Designing a nanobody against S-adenosylmethionine decarboxylase

The target is S-adenosylmethionine decarboxylase from Micromonosporaceae, with this sequence: MTTTTQHPGPGAEPDGRGVDGFGMELLLDLSGCNPDVITSAALLKAWTVTLADAIGMTRWGEPTIAHFGEGDLYGWTVIQLITTSNINVHAVEATGDAYINVFSCRGFDPDAATALSVEFFGATAHHARVIQRRSPGKES

The starting nanobody, numbered sequentially along its chain, is: QVQLQESGGGLVQAGGSLRLSCAASGNISSFNFVGWYRQAPGKEREFVAGIFNPFTVYADSVKGRFTISRDNAKNTVYLQMNSLKPEDTAVYYCAARGKGTSSNYWGQGTQVTVSS

The predicted pose of the binder on its target:
């Protein structure tokens, strides 16, 4: 688990170190998820609302929600735009896994996002990675 | 060891109201999720409403008509169901989940029948 520049909520500015890149992305993989959660479009949508609020992000419109895939890939995908980029999940019903990414051009607390998501999904294990996003040629 | 017992179901005409209660034997305030699911005959159990502290969550089909609440002192979760429709007919189950678990505690269910 990696901690980056913290964004303390709506209306707060990142400090000057927030310009080290365009933004940050949390890649969060969950296993052992509660089947009554990952088979519910309503709860997965609610997770995007709950997470956006918890990390101080504002949703842009309603999420795209689709139930698709074949065999061991079948499950819900939810894509929620936020004003600073997006929150996504694909849940795999056959395995109980969920694959999440949170990409934002504003800083957010990735530990808080991870803890909330693990708790919401009832996951028994997780991997979290935080990546700084920067277009090529912008390093100093 | 948590036991959940629903009550308040029954027969009601379309447009009517019912209030469901779920009494818990354990400390309900210690759960990260408490809520309601329902199952109509021949269908899968589906989420209705829940509290994932501090957030309240509703399925789209019940938003604006149903209200979930809890009373920690009475160790009870409520579902106020207004403007009931025949498609709300189902067995309603109370559910709760503790920190770090991948499964719910479930009540026995209470039948709600909405006649046209």
């Amino acid at each position: 688990m990696t901690t980056t520049t913290q964004h303390p909520g709506p209306g707060a500015e990142p400090d000057g170190r927030g310009v080290d890149g365009f933004g940050m992305e949390l890649l969060l993989d969950l296993s052992g998820c509660n089947p009554d959660v990952i088979t519910s479009a309503a709860l997965l949508k609610a997770w995007t609302v709950t997470l956006a609020d918890a990390i101080g992000m504002t949703r842009w419109g309603e999420p795209t929600i689709a139930h698709f895939g074949e065999g061991d890939l079948y499950g819900w995908t939810v894509i929620q735009l936020i004003t600073t980029s997006n929150i996504n999940v694909h849940a795999v019903e056959a395995t109980g896994d969920a694959y999440i990414n949170v990409f934002s051009c504003r800083g957010f607390d990735p530990d808080a996002a991870t803890a909330l998501s693990v708790e919401f999904f009832g996951a028994t294990a997780h991997h979290a990675r935080v990546i700084q996003r920067r277009s090529p040629g912008k390093e100093s | 060891q948590v036991q959940l017992q629903e009550s308040g179901g029954g027969l009601v005409q379309a447009g009517g109201s019912l209030r469901l209660s779920c009494a818990a034997s354990g400390n309900i305030s210690s759960f990260n999720f408490v809520g309601w699911y329902r199952q109509a005959p021949g269908k899968e159990r589906e989420f209705v409403a829940g509290i994932f502290n501090p957030f309240t969550v509703y399925a789209d089909s019940v938003k604006g008509r149903f209200t979930i609440s809890r009373d920690n002192a009475k160790n009870t979760v409520y579902l106020q169901m207004n403007s009931l429709k025949p498609e709300d007919t189902a067995v309603y189950y109370c559910a709760a989940r503790g920190k770090g678990t991948s499964s719910n505690y479930w009540g026995q269910g209470t039948q709600v029948t909405v006649s046209s």

All structures and outcomes here are predicted by computation, and none is measured.

We begin with N32S, in the binder's CDR1, and the design ranks higher. Serine hydrogen-bonds to the target's Glu119, as asparagine does. The gain is nearby, where the binder's Arg97 now bonds to the backbone of Glu119, and the backbone of its Gly100 bonds to that same residue. Perhaps a smaller side chain lets these neighbors approach. This design becomes the incumbent, the best so far, on which we build.

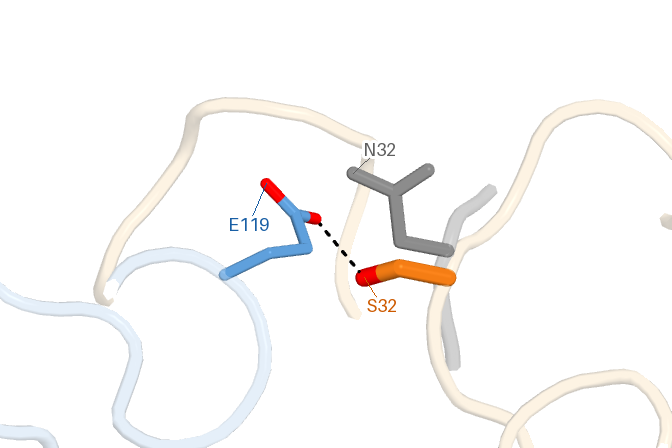
N32S beside the target's Glu119, with the old side chain gray, the new one orange and target residues blue. Throughout, dashed lines are the polar contacts of just the one model drawn; only those that persist from model to model count as bonds in the text.

Next comes S102W, in CDR3, and the predicted effect is strongly negative. The binder's Ser102 lies against the target's Gly122 and makes a backbone hydrogen bond to its Asn34. With tryptophan, the nanobody cannot be placed reliably. The large ring probably has no room so near the target's main chain, and serine stays.

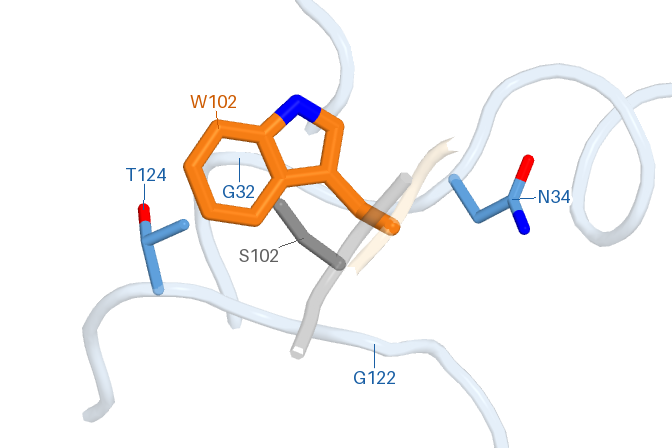
S102W with the target's Gly32, Asn34, Gly122 and Thr124.

Y58F, in CDR2, is predicted to be neutral. Tyrosine only grazes the target's Ala42, and phenylalanine makes no lasting contact, so the hydroxyl seems to contribute little. A tie leaves the incumbent in place.

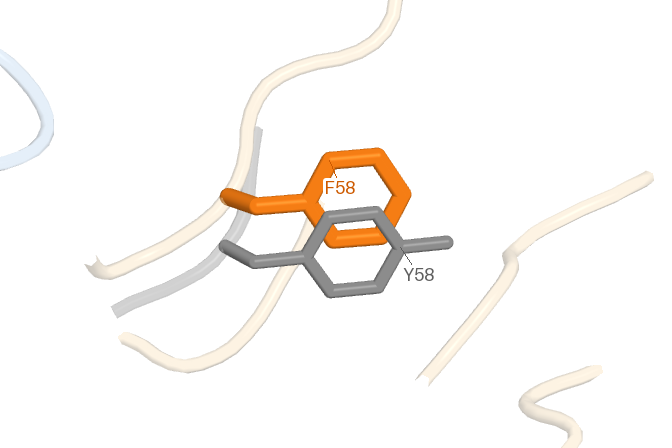
Y58F, with no target residue near enough to draw.

The following round pairs S32G/A59L, and predicted binding is weaker. Glycine gives up the hydrogen bond to the target's Glu119, while position 59 in CDR2 merely brushes its Ala42, before and after. Despite some new contacts elsewhere, the binder's Phe52 loses the target's Thr50 and Glu119, and its Phe55 loses Asp53. This round cannot separate the mutations, and both are dropped.

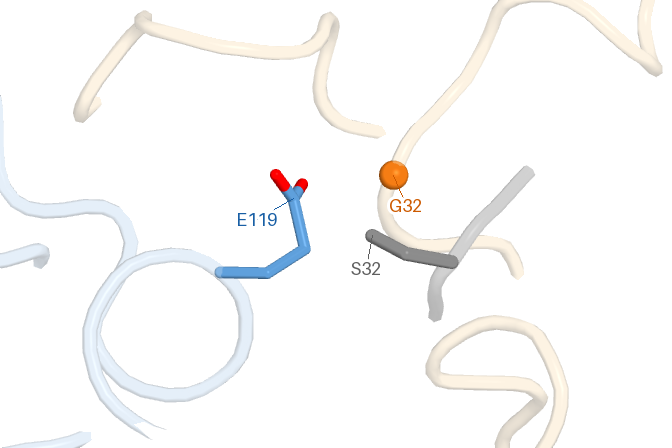
S32G beside the target's Glu119.

F52L, also in CDR2, ranks lower. The binder's phenylalanine spans two helical stretches of the target, touching Thr50 on one and Glu119 and Phe120 on the other. Leucine no longer reaches Thr50, and the bond from the binder's Gly100 to Glu119 goes too. Being hydrophobic is apparently not enough, so we keep the ring.

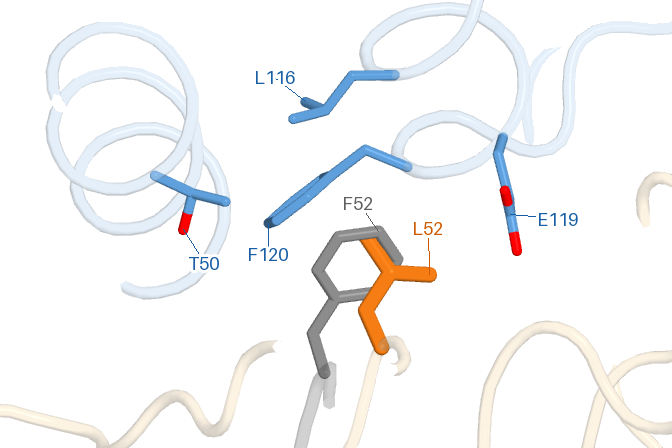
F52L among the target's Thr50, Leu116, Glu119 and Phe120.

Now take S32Q/F52P, which is predicted to be highly deleterious. Glutamine touches the target's Glu119 without hydrogen-bonding to it, and the binder's Arg97 loses its bond to that residue's backbone. Proline retains only the target's Phe120. Either change could be costly, and neither is kept.

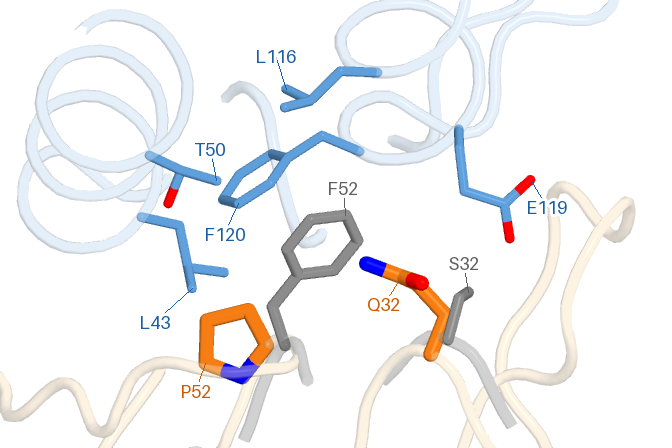
S32Q/F52P with the target's Leu43, Thr50, Leu116, Glu119 and Phe120.

With G98L/T101G, both in CDR3, predicted binding is stronger. Neither position does more than skim the target, at Glu119 and Gly122 respectively. But the binder's Ser102 gains hydrogen bonds to the backbone of the target's Gly32 and Gly122, and its Lys63 moves away from the target's like-charged Lys45. The loop may be settling into a better shape, though we cannot credit either mutation alone. Both enter the incumbent.

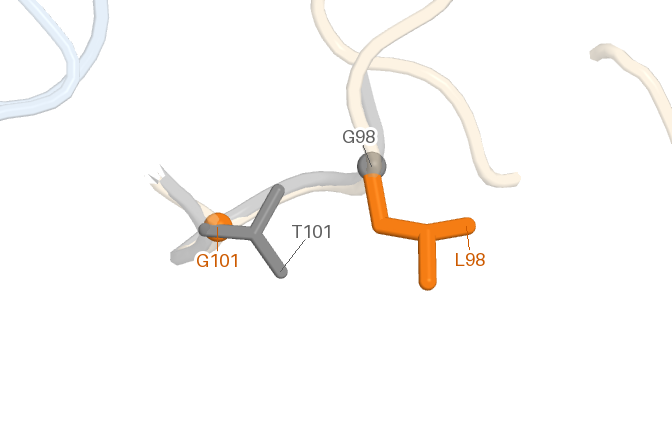
G98L/T101G, with no target residue within drawing range.

S102L ranks far lower. Leucine has no hydroxyl to make serine's bonds to the backbone of the target's Gly32 and Gly122, and the prediction yields no trustworthy arrangement of the complex. As with tryptophan, a bulky hydrophobic group seems ill suited to this polar spot, so serine remains.

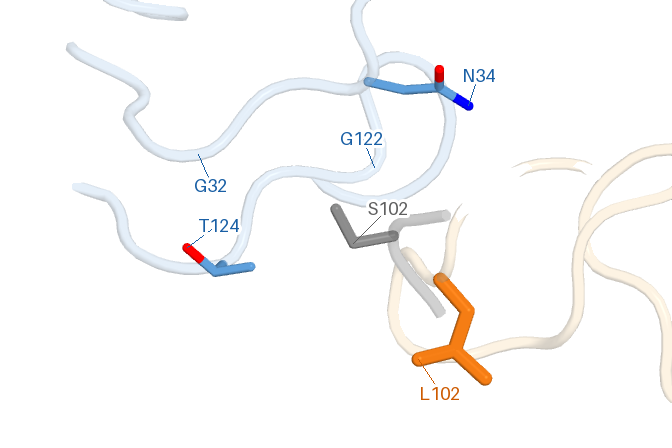
S102L with the target's Gly32, Asn34, Gly122 and Thr124.

For S32H/S102N, the predicted effect is negative. Histidine, like glutamine, touches the target's Glu119 without a hydrogen bond, and the binder's Arg97 again loses its bond there. Asparagine keeps the backbone link to the target's Asn34 and rests against Gly122 and Thr124, but lacks serine's side-chain bonds. Both sites lose polar contacts, so the cause is unresolved, and the pair is set aside.

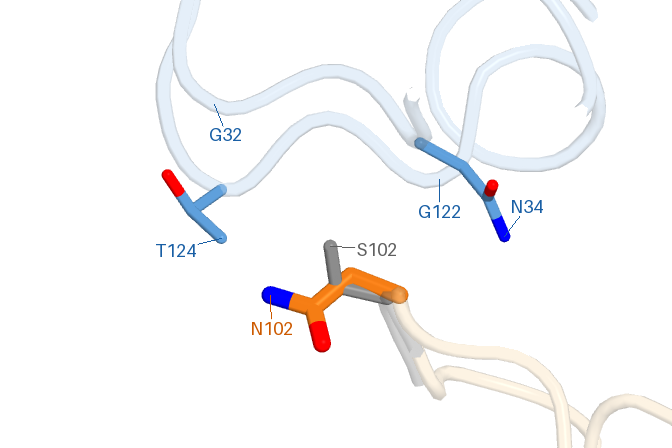
S102N with the target's Gly32, Asn34, Gly122 and Thr124.

Further along CDR3, N104W is predicted to be very harmful. The binder's asparagine hydrogen-bonds to the target's Asn34, a natural match between amides. With tryptophan, no dependable binding mode emerges. Crowding and the lost bond are both plausible reasons, and asparagine stays.

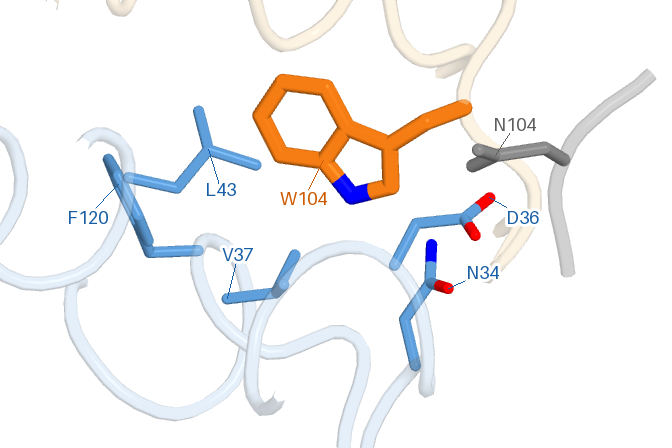
N104W with the target's Asn34, Asp36, Val37, Leu43 and Phe120.

R97K, in the same loop, ranks about level with the incumbent. Arginine bonds to the backbone of the target's Glu119 and Phe120. Lysine forms a salt bridge with Glu119 instead and still touches Gly122, while the binder's Ser102 loses its bonds to the target's Gly32 and Asn34. The exchanges seem to balance, and we retain arginine.

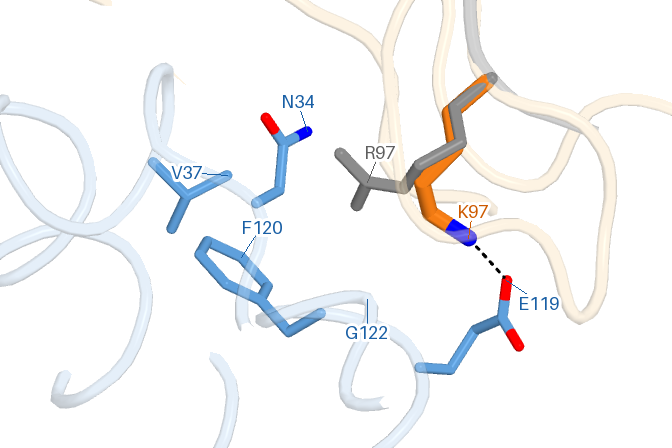
R97K with the target's Asn34, Val37, Glu119, Phe120 and Gly122.

The CDR3 pair L98V/K99F is predicted to be harmless. Valine stays as marginal to the target's Glu119 as leucine, while phenylalanine leans on it more closely than lysine. The extra contact brings no clear gain, and the incumbent stands.

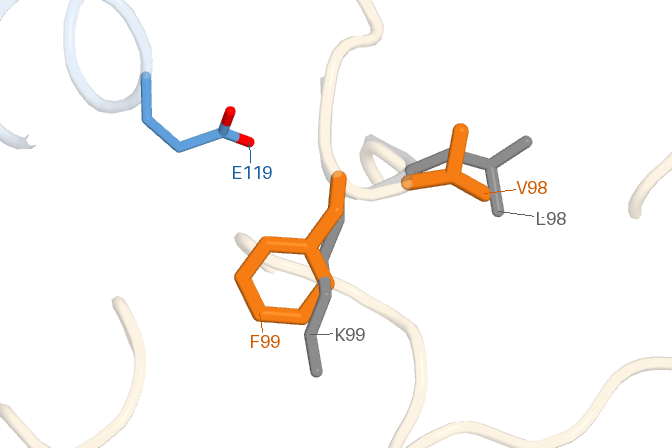
L98V/K99F beside the target's Glu119.

Back in CDR2, V57L is predicted to be beneficial. Valine touches the target's Ala46, and leucine, one carbon longer, keeps that contact and also reaches Phe120. It probably fills the hydrophobic space between those helical residues more completely. Leu57 joins the incumbent.

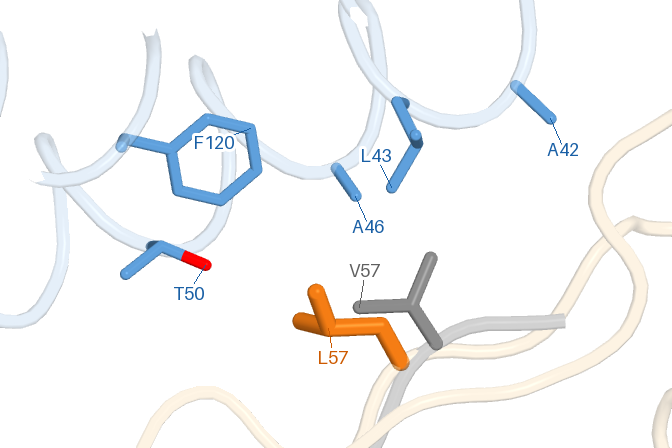
V57L among the target's Ala42, Leu43, Ala46, Thr50 and Phe120.

S32G on its own leaves predicted binding essentially unchanged. Glycine loses the hydrogen bond to the target's Glu119, so smallness may matter more here than that bond. This casts suspicion on A59L in the earlier pair, although the background has since changed. Serine is kept.

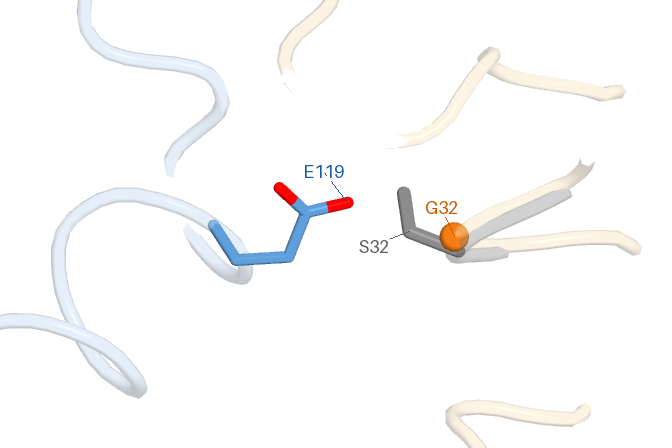
S32G next to the target's Glu119.

With R97H, the design ranks lower. Histidine touches the target's Asn34 but loses arginine's bonds to Glu119 and Phe120, and the binder's Ser32 and Gly100 also let go of Glu119. Since lysine is tolerated, the site probably needs length and positive charge, and histidine is shorter and mostly uncharged. Arginine remains.

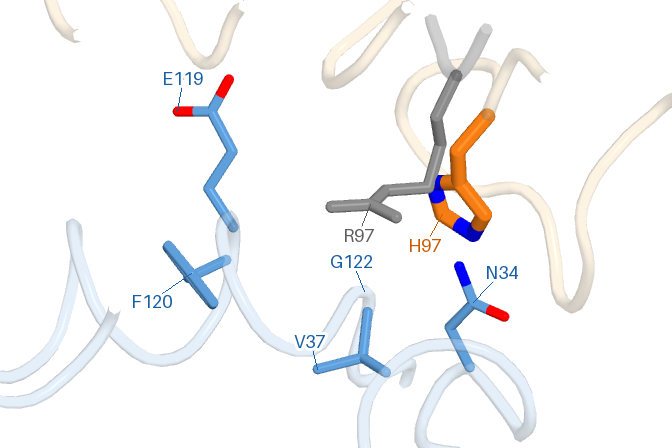
R97H with the target's Asn34, Val37, Glu119, Phe120 and Gly122.

S32G/L57F is predicted to be deleterious. Glycine alone is neutral in this incumbent, which points to the phenylalanine. It touches the target's Ala46 and Phe120 just as leucine does, yet the binder's Tyr37, Asp60 and Ser102 lose polar links to the target's Asp36, Lys45 and Gly32, respectively. The ring may overfill the space and shift the nanobody. We keep neither mutation.

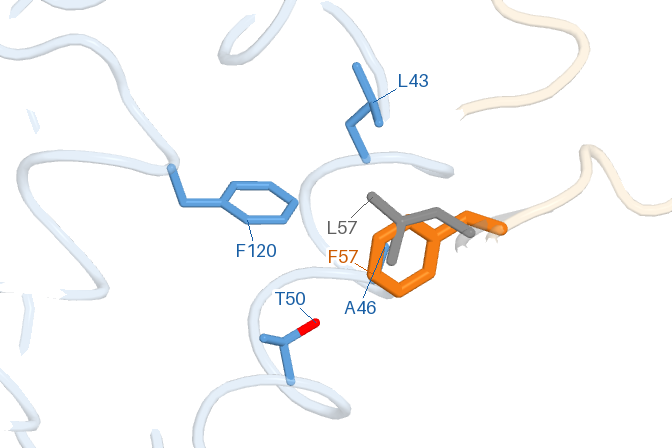
L57F with the target's Leu43, Ala46, Thr50 and Phe120.

The predicted effect of S102T is negligible. Threonine preserves the bonds to the target's Asn34 and Gly122, loses the one to Gly32, and nestles against Gly122 and Thr124. A small side chain with a hydroxyl seems sufficient, and the incumbent holds.

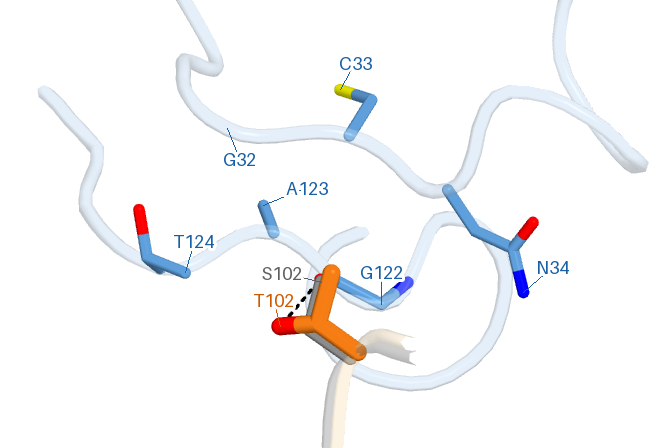
S102T with the target's Gly32, Cys33, Asn34, Gly122, Ala123 and Thr124.

S32L/F52Y ranks much lower. Leucine cannot hydrogen-bond to the target's Glu119. Phenylalanine contacts the target's Thr50, Leu116, Glu119 and Phe120, whereas tyrosine keeps only Phe120, and the binder's Leu57 loses its own contact with Phe120. An added hydroxyl may fit poorly here, but the larger residue at 32 could also be responsible. Both are discarded.

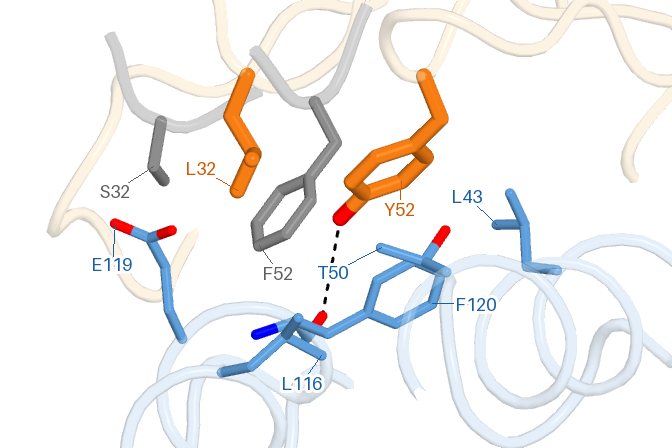
S32L/F52Y with the target's Leu43, Thr50, Leu116, Glu119 and Phe120.

The best design overall carries N32S/V57L/G98L/T101G. It ranks far higher than the start, and its interface is predicted with confidence. Its sequence is: QVQLQESGGGLVQAGGSLRLSCAASGNISSFSFVGWYRQAPGKEREFVAGIFNPFTLYADSVKGRFTISRDNAKNTVYLQMNSLKPEDTAVYYCAARLKGGSSNYWGQGTQVTVSS

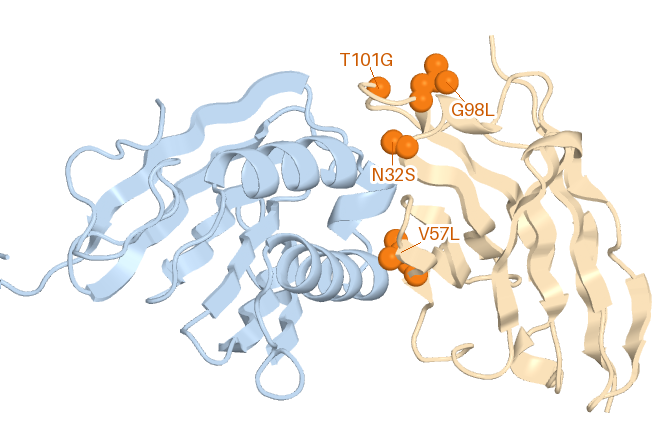
The final complex, with the target pale blue, the binder pale orange and the side chains that differ from the start as orange spheres.

So what does this target want? Against its helices, the predictions favor closely fitted hydrophobic side chains. The binder's Phe52 spans Thr50, Leu116, Glu119 and Phe120, while at binder position 57 leucine suits Ala46 and Phe120 better than valine or, apparently, phenylalanine. Around the target's Glu119, they favor a small residue at binder position 32 and arginine or lysine at 97. Along the target's loops at Gly32, Asn34 and Gly122, they favor serine or threonine at binder position 102 and asparagine at 104, with Leu98 and Gly101 together apparently supporting that fit.

Other contacts go untested by mutation. The binder's Tyr37, Arg45 and Trp106 surround the target's Asp36, its Phe47 meets Leu43, and its Phe55 meets Thr50 and Asp53. Its Asp60 pairs with the target's Lys45, though its Lys63 again lies near that like charge in the final model.

The predictions argue most strongly against bulky hydrophobic residues at binder positions 102 and 104, and also against histidine at 97 and leucine at 52. Larger residues at 32, and proline or tyrosine at 52, appear only in paired mutations that rank lower, so they call for caution without being individually ruled out.